The target was a pyridoxamine 5'-phosphate oxidase family protein from Actinomycetes.

Target sequence: MLGKRSRFLLENARFVTLATSGPAGIWASTVNYVVLPNPLRLLWYSLKTARHSLNIAAQPYISGSLFLTGLTGSNAPSGIPIDGAQLTGTCHEVSGPEATEHHREYYERNFPDPAIREQWLLPLSDFRDEGPRRFYSLRVNDWWLYDADRWLVDKHDTRVEVPLSTIHI

Starting binder sequence: SDEELFDGMTDEQMERLIQEQILILISQEGDDETKHAREAQEALEKGEDPKAILLFIVAFLKRRKQ

Predicted complex (target, then binder):
Amino acid sequence: MLGKRSRFLLENARFVTLATSGPAGIWASTVNYVVLPNPLRLLWYSLKTARHSLNIAAQPYISGSLFLTGLTGSNAPSGIPIDGAQLTGTCHEVSGPEATEHHREYYERNFPDPAIREQWLLPLSDFRDEGPRRFYSLRVNDWWLYDADRWLVDKHDTRVEVPLSTIHI
Amino acid sequence: SDEELFDGMTDEQMERLIQEQILILISQEGDDETKHAREAQEALEKGEDPKAILLFIVAFLKRRKQ
Repeated sequence: MLGKRSRFLLENARFVTLATSGPAGIWASTVNYVVLPNPLRLLWYSLKTARHSLNIAAQPYISGSLFLTGLTGSNAPSGIPIDGAQLTGTCHEVSGPEATEHHREYYERNFPDPAIREQWLLPLSDFRDEGPRRFYSLRVNDWWLYDADRWLVDKHDTRVEVPLSTIHI
Repeated sequence: SDEELFDGMTDEQMERLIQEQILILISQEGDDETKHAREAQEALEKGEDPKAILLFIVAFLKRRKQ
């Protein structure tokens, strides 16, 4: 099912490559995200001075790509050991009370073991005011998967759009 | 303390965490982050103790720049 494939990708890819744009042109960058539901969002942190961070601040409309390789068994769509997605969305720098909530969500999802999480936890002050980092929330607008069924039939490499309502995190 | 950090992780688990943290550092697009990611990757390739590499990364992330 396309929704279950989408969930598996979102939960296991760990990284998304973004296409952002600004005055100097288009920039590709890869970020470590966690997925949040309702609505579907990708949450990460970066330095506020990173080029993708500056581009997002200048204009929030971005796209992205993520994929997995080495897939086996029920995780390999039609037995193909690769799966992937392309997406579009609107991204903002997180501030205020949202930053407090996303700080918690990022670290809990990335480090489920509390003892390990404590070791990696950067203080909230790193992510606001004078701190060098910010959280970014990408609200997914469109989501497309590799069309494995079409590829099996005639080797045509296309994409299928997946309704976001079918993706359950 | 150093001897309590990462208790309960296998070497394989620590190496996967190191690889992920290297990618996170690179993704920051900062000079210091990239330098530390390169040092961690070199240490991993040389077969240095994974616990020592993780401590190196955590120490960098938690240091104060002000």

All structures and binding effects described here were predicted by computation, and none was measured experimentally.

## Asp11Gln

Asp11, in the binder's second helix, had no lasting contact with the target. The substitution Asp11Gln was predicted to be neutral. Gln11 also stayed clear of the target, which probably explained why the charge was dispensable. The starting design remained the current lead.

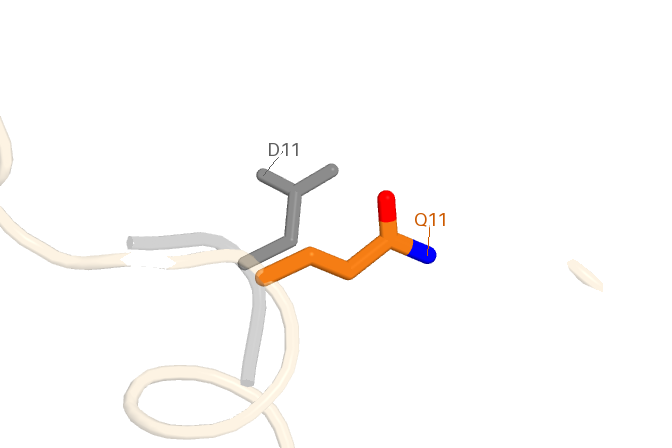
Binder substitution Asp11Gln, with the old side chain in gray and the new one in orange; target residues, blue in the close-ups, were too distant to be drawn here. Throughout, dashed lines are the polar contacts of just the one model drawn; the description keeps to bonds found in a majority of the models.

## Ser27Thr

Ser27Thr added a methyl group to a helix 2 serine that only grazed the target's Thr30, Val31 and His52. Computed binding went down, and the substitution was dropped. The mutant could not be placed reliably on the target, so its contacts offered no explanation, although β-branched threonine may have been awkward in this spot.

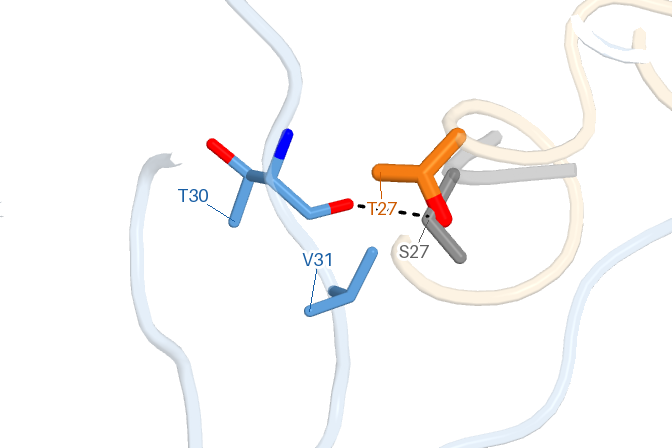
Binder substitution Ser27Thr beside target residues Thr30 and Val31.

## Ile24Pro/Leu54Ile

Ile24Pro/Leu54Ile altered two hydrophobic binder residues: Ile24 in helix 2, which lay against the target's Phe15 and Asn32, and Leu54 in helix 4, which met its Trp120. The pair was predicted to be strongly deleterious and was discarded. No dependable bound structure emerged. Proline lacks the backbone NH needed for helical hydrogen bonding and was the likelier cause, but neither substitution was tested alone.

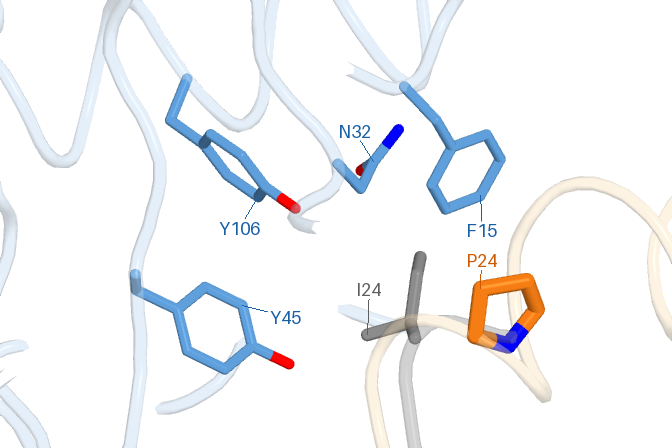
Ile24Pro, with the mutant superimposed on the earlier design's pose, near target residues Phe15, Asn32, Tyr45 and Tyr106.

## Glu20Tyr/Gln21Met

Glu20Tyr/Gln21Met changed adjacent residues in helix 2. The binder's Glu20 had formed a salt bridge with target Arg14 and touched target Phe15, while its Gln21 rested on target Trp120. This mutant far outperformed the starting design in silico and became the current lead.

Tyr20 hydrogen-bonded to the target's Arg14, Asn32 and Asn110 and lay against Arg14 and Phe15, and Met21 kept the tryptophan contact. The binder also shifted: its Phe6 reached target Ile116, and its Ile24 reached target Phe111 and Trp120. In exchange, binder Leu17 left Trp120, and binder Gln28 lost contact with target Ser46 and a hydrogen bond to the backbone of target Tyr45. Either the new hydrogen bonds or a less polar neighbor for the tryptophan could have produced the gain; this mutant could not distinguish them.

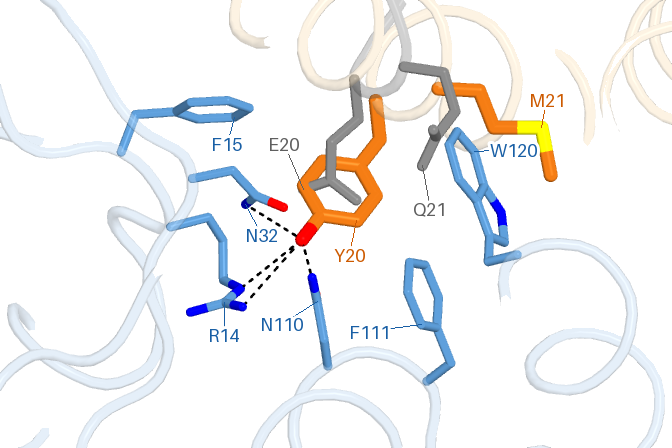
Binder substitutions Glu20Tyr/Gln21Met among target residues Arg14, Phe15, Asn32, Asn110, Phe111 and Trp120.

## Leu25Arg

In the current lead, Leu25 of helix 2 sat against target Trp120. Leu25Arg was predicted to destabilize the complex severely and was not kept. Arg25 only brushed the tryptophan. A few contacts formed elsewhere, but others disappeared, including that of binder Ile24 with target Phe111 and a hydrogen bond from binder Gln28 to target Tyr45. A charged side chain was probably a poor replacement for nonpolar cover on the indole ring.

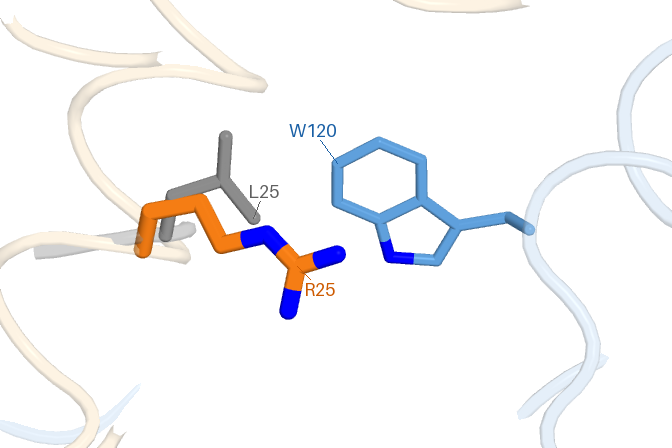
Binder substitution Leu25Arg next to target Trp120.

## Arg64Leu

Arg64Leu replaced a helix 4 arginine that hydrogen-bonded to the backbone of target Trp120 and leaned on Trp120 and Leu122, while lying near the like-charged target Arg133. Computed binding fell sharply, so Arg64 stayed. Leu64 made only glancing contact with Arg133, and binder Gln28 lost its hydrogen bond to target Tyr45. The arginine's reach and polar tip apparently outweighed any charge repulsion.

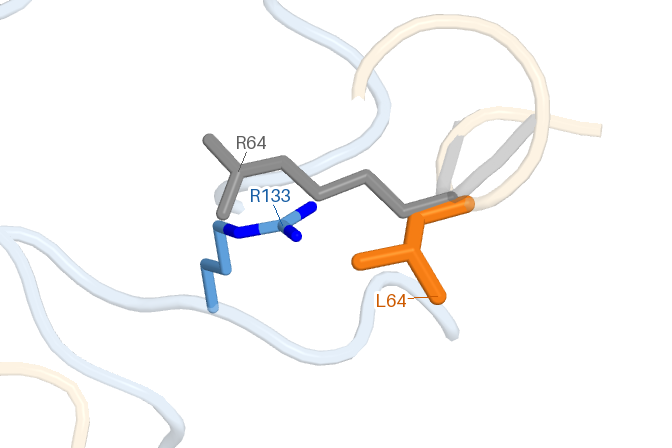
Arg64Leu near target Arg133, with the old binder superimposed on the new pose.

## Leu61Ile

The binder's Leu61, in helix 4, lay against target Gln119 and Trp120. Leu61Ile underperformed the current lead in silico and was set aside. Ile61 touched the same residues, but binder Arg64 no longer hydrogen-bonded to the Trp120 backbone. Moving the side-chain branch nearer the helix may have disturbed the local fit despite preserving hydrophobicity.

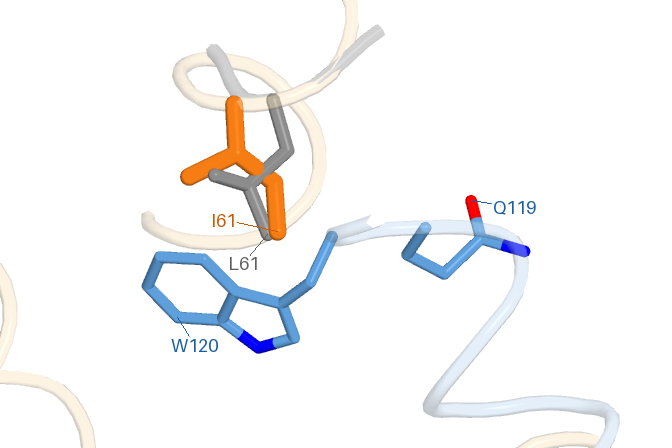
Binder substitution Leu61Ile with target residues Gln119 and Trp120.

## Tyr20Glu

Tyr20Glu restored the binder's original glutamate, removing a tyrosine that hydrogen-bonded to target Arg14, Asn32 and Asn110 and rested on Arg14 and Phe15. The reversion was predicted to be beneficial, and this mutant became the current lead.

Glu20 recovered its salt bridge with Arg14, while binder Phe6 parted from target Ile116. Charge pairing seemed to suit this site better than tyrosine's broader set of contacts. The current lead now differed from the start only by Gln21Met, which identified that substitution as the source of the earlier predicted gain.

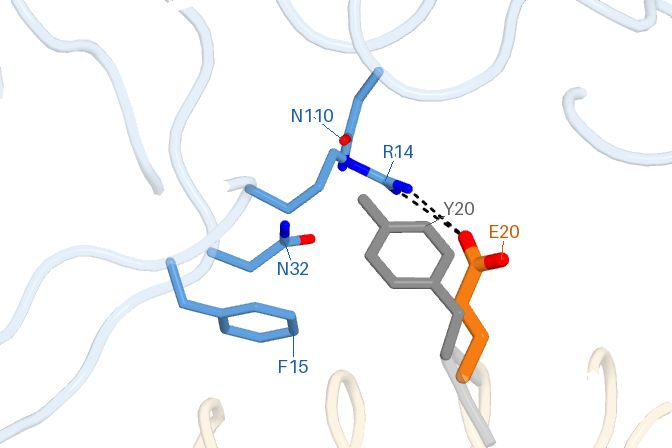
Binder substitution Tyr20Glu with target residues Arg14, Phe15, Asn32 and Asn110.

## Gln13Glu/Ile26Gln

Gln13Glu/Ile26Gln involved two helix 2 residues without persistent target contacts. Together the substitutions were predicted to be harmless, but they offered no advantage and were not adopted. Neither new side chain engaged the target, consistent with both positions lying outside the interface.

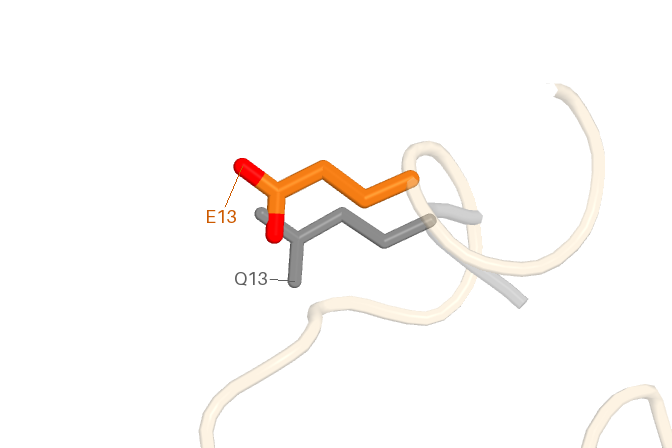
Binder substitution Gln13Glu, with no target residue near enough to be drawn.

## Glu29Ala

Glu29, in the loop after the binder's second helix, lightly touched target Ser29, Leu47, Ala50 and His52. With Glu29Ala, computed binding went down, and the glutamate was retained. Ala29 had no stable target contact. Those light interactions may have mattered collectively, or the glutamate may have helped to shape the loop.

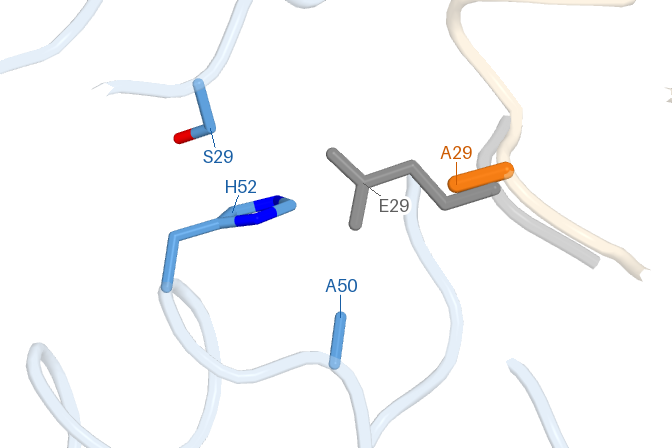
Binder substitution Glu29Ala near target residues Ser29, Ala50 and His52.

## Met21Ile/Lys65His

Met21Ile/Lys65His changed the binder methionine on target Trp120 and a helix 4 lysine. The latter had formed both a salt bridge and a backbone hydrogen bond with target Glu118 and touched the adjacent Gln119. The combination was predicted to be very harmful and was rejected.

Ile21 still met Trp120, whereas His65 hydrogen-bonded to the backbone of target Leu121 instead. Binder Leu5 gained target Ile116, but binder Ile24 and Ser27 lost target Phe111 and Phe15, respectively. Loss of the lysine's charge pair was a plausible cause, though inseparable from the effect of branching at position 21.

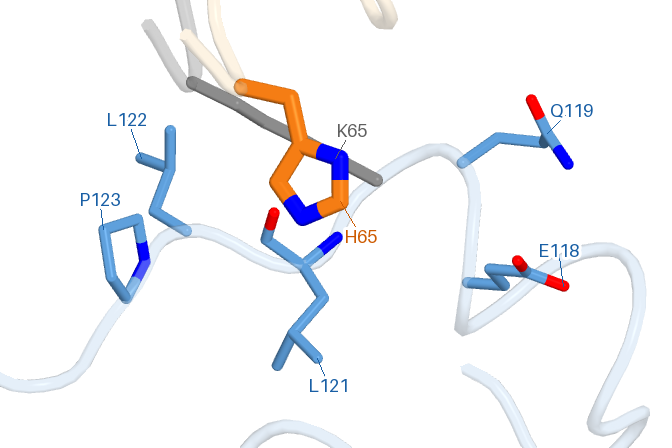
Binder substitution Lys65His with target residues Glu118, Gln119, Leu121, Leu122 and Pro123.

## Glu33Arg/Leu61His

Glu33Arg/Leu61His replaced a helix 3 glutamate salt-bridged to target Arg133 and the leucine lying on target Gln119 and Trp120. The mutant greatly underperformed in silico, leaving the current lead in place.

Arg33 put a positive charge beside Arg133, while His61 hydrogen-bonded to the Trp120 backbone and touched target Trp120 and Leu122. Among other rearrangements, binder Asp31 took up a salt bridge with Arg133, and binder Gln28 lost its hydrogen bond to target Tyr45. Charge repulsion and a polar ring in a hydrophobic position could each have contributed.

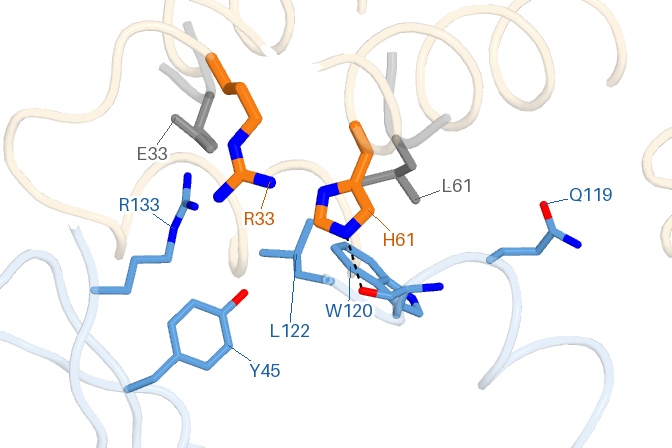
Binder substitutions Glu33Arg/Leu61His with target residues Tyr45, Gln119, Trp120, Leu122 and Arg133.

## Leu23Phe

Leu23Phe placed an aromatic ring where a helix 2 leucine had contacted target Phe15. Computed binding was essentially unchanged, and Leu23 was kept. Phe23 met the same partner, suggesting that either hydrophobic side chain sufficed and that the ring added little.

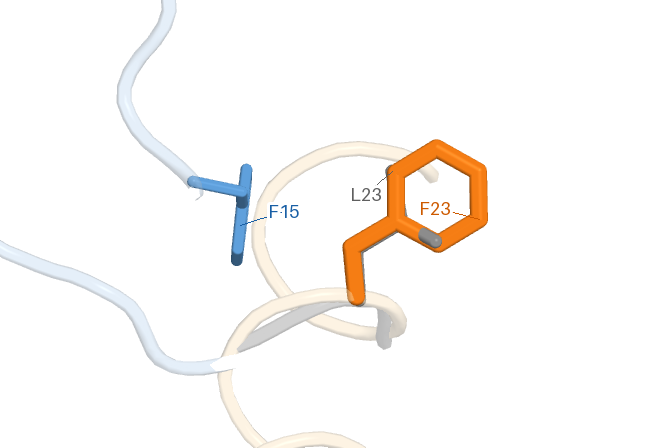
Binder substitution Leu23Phe beside target Phe15.

## Leu25Ala

Leu25Ala shortened one of the binder leucines flanking target Trp120. It was predicted to be highly deleterious and was not carried forward. Ala25 fell short of the target, and binder Gln28 again lost its hydrogen bond to target Tyr45. Together with the arginine mutant, this implied that position 25 needed nonpolar bulk, since merely avoiding charge was insufficient.

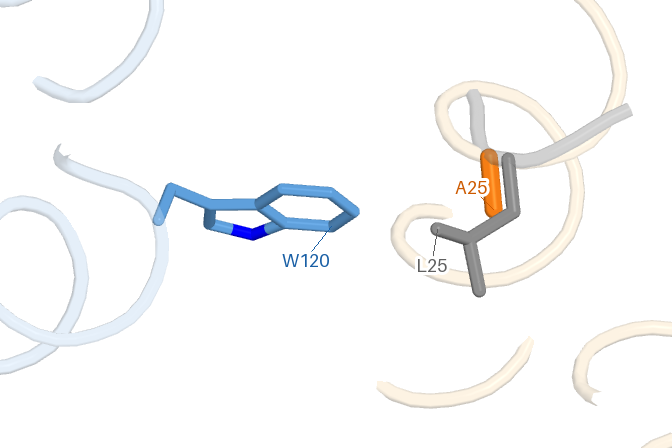
Binder substitution Leu25Ala beside target Trp120.

## Ile26Gln

Ile26Gln was next made alone, at a helix 2 position with no regular partner on the target. The predicted effect was neutral, and the current lead stood. Gln26 likewise found no partner, agreeing with the earlier double mutant that this position tolerated a polar residue.

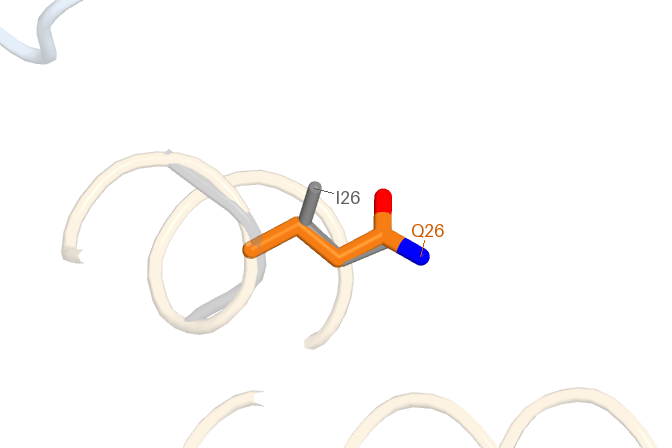
Binder substitution Ile26Gln, with no target residue within drawing distance.

## Glu39Lys

Glu39Lys reversed the charge of a helix 3 residue that did not steadily touch the target. The mutant performed on a par with the current lead in silico and was not retained. Lys39 also remained unengaged, so charge probably mattered little without a nearby partner.

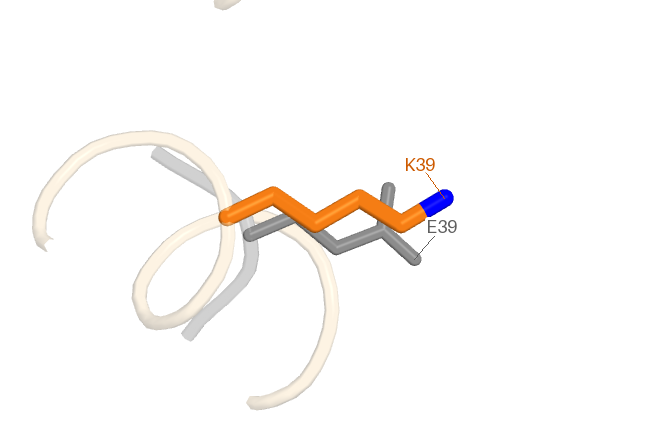
Binder substitution Glu39Lys, with no target residue close enough to appear.

## Ser1Gly

Ser1Gly removed the side chain at the binder's N-terminus, which had no sustained target contact. Computed binding held about level, and the serine stayed. Gly1 was equally uninvolved. Binder Ile24 lost its contact with target Asn32, apparently at little cost.

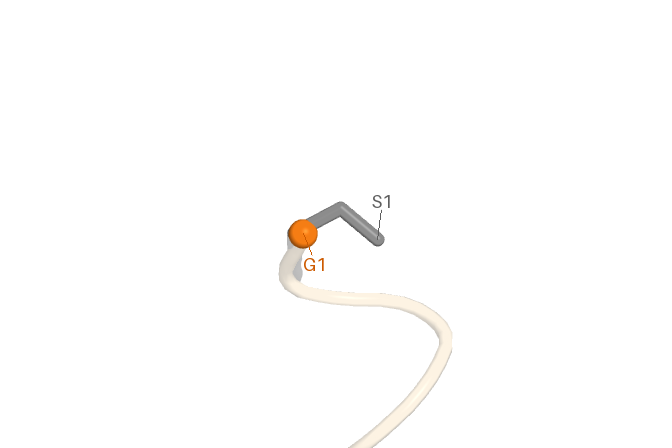
Binder substitution Ser1Gly, with no target residue near enough to be shown.

## Met21Leu/Leu61Val

Met21Leu/Leu61Val altered two binder residues that met target Trp120, the second of which also touched target Gln119. The pair was predicted to destabilize the complex greatly and was discarded. Both new residues reached Trp120, but Val61 missed Gln119. A short, β-branched residue at position 61 was a reasonable suspect given the Leu61Ile result, although a contribution from Leu21 could not be excluded.

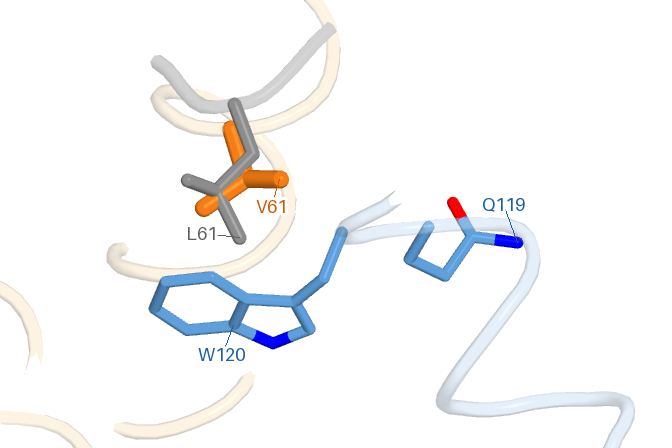
Binder substitution Leu61Val with target residues Gln119 and Trp120.

## Met21Ala

Met21Ala trimmed the binder methionine resting on target Trp120 to a methyl group. The substitution was predicted to be harmless, with no gain to displace the current lead. Ala21 still touched the tryptophan, although binder Ile24 lost target Asn32. Methionine's length therefore seemed unnecessary, and the predicted benefit of Gln21Met may have come mainly from removing a polar amide beside the indole.

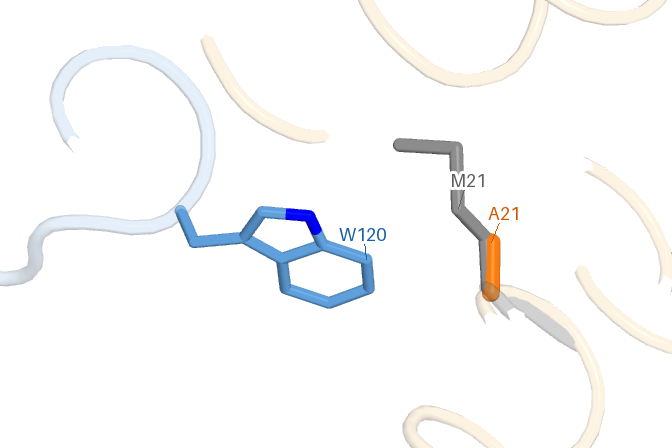
Binder substitution Met21Ala next to target Trp120.

## The final design and the target's preferences

The best design overall was the one obtained by Tyr20Glu, which carried Gln21Met as its only difference from the start. It far outperformed the starting design in silico, and its interface was modelled with confidence.

Final binder sequence: SDEELFDGMTDEQMERLIQEMILILISQEGDDETKHAREAQEALEKGEDPKAILLFIVAFLKRRKQ

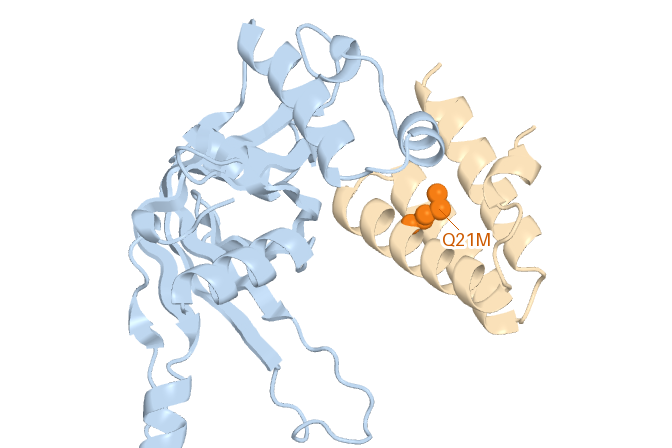
The whole final complex, with the target in pale blue, the binder in pale orange and the Gln21Met side chain as orange spheres.

The predictions favored a binder that surrounded the target's Trp120 with nonpolar side chains at positions 21, 24 and 25 of helix 2 and position 61 of helix 4. Position 21 accepted methionine or alanine in preference to glutamine; isoleucine and leucine appeared there only in unfavorable double mutants and could not be judged alone. Leucine was preferred to alanine or arginine at position 25, and even to its isomer isoleucine at position 61. Binder Ile24 linked this cluster to the target's Phe15 and Phe111, while either leucine or phenylalanine at position 23 served against Phe15.

Around this center, the favored design paired binder Glu20 with target Arg14, binder Glu33 with target Arg133, and binder Lys65 with target Glu118, although only the first pairing was probed by a single substitution. The predictions also favored keeping the binder's Arg64, Ser27 and Glu29. The hydrogen bond from binder Gln28 to target Tyr45 vanished in several strongly disfavored mutants, but its own contribution was never isolated.

Substitutions at binder positions 1, 11, 13, 26 and 39, away from the target, made little predicted difference. The changes to avoid were charge or lost bulk at position 25 and β-branching at positions 27 and 61. On the weaker evidence of double mutants, the predictions also argued against proline within helix 2 and a further positive charge facing the target's Arg133.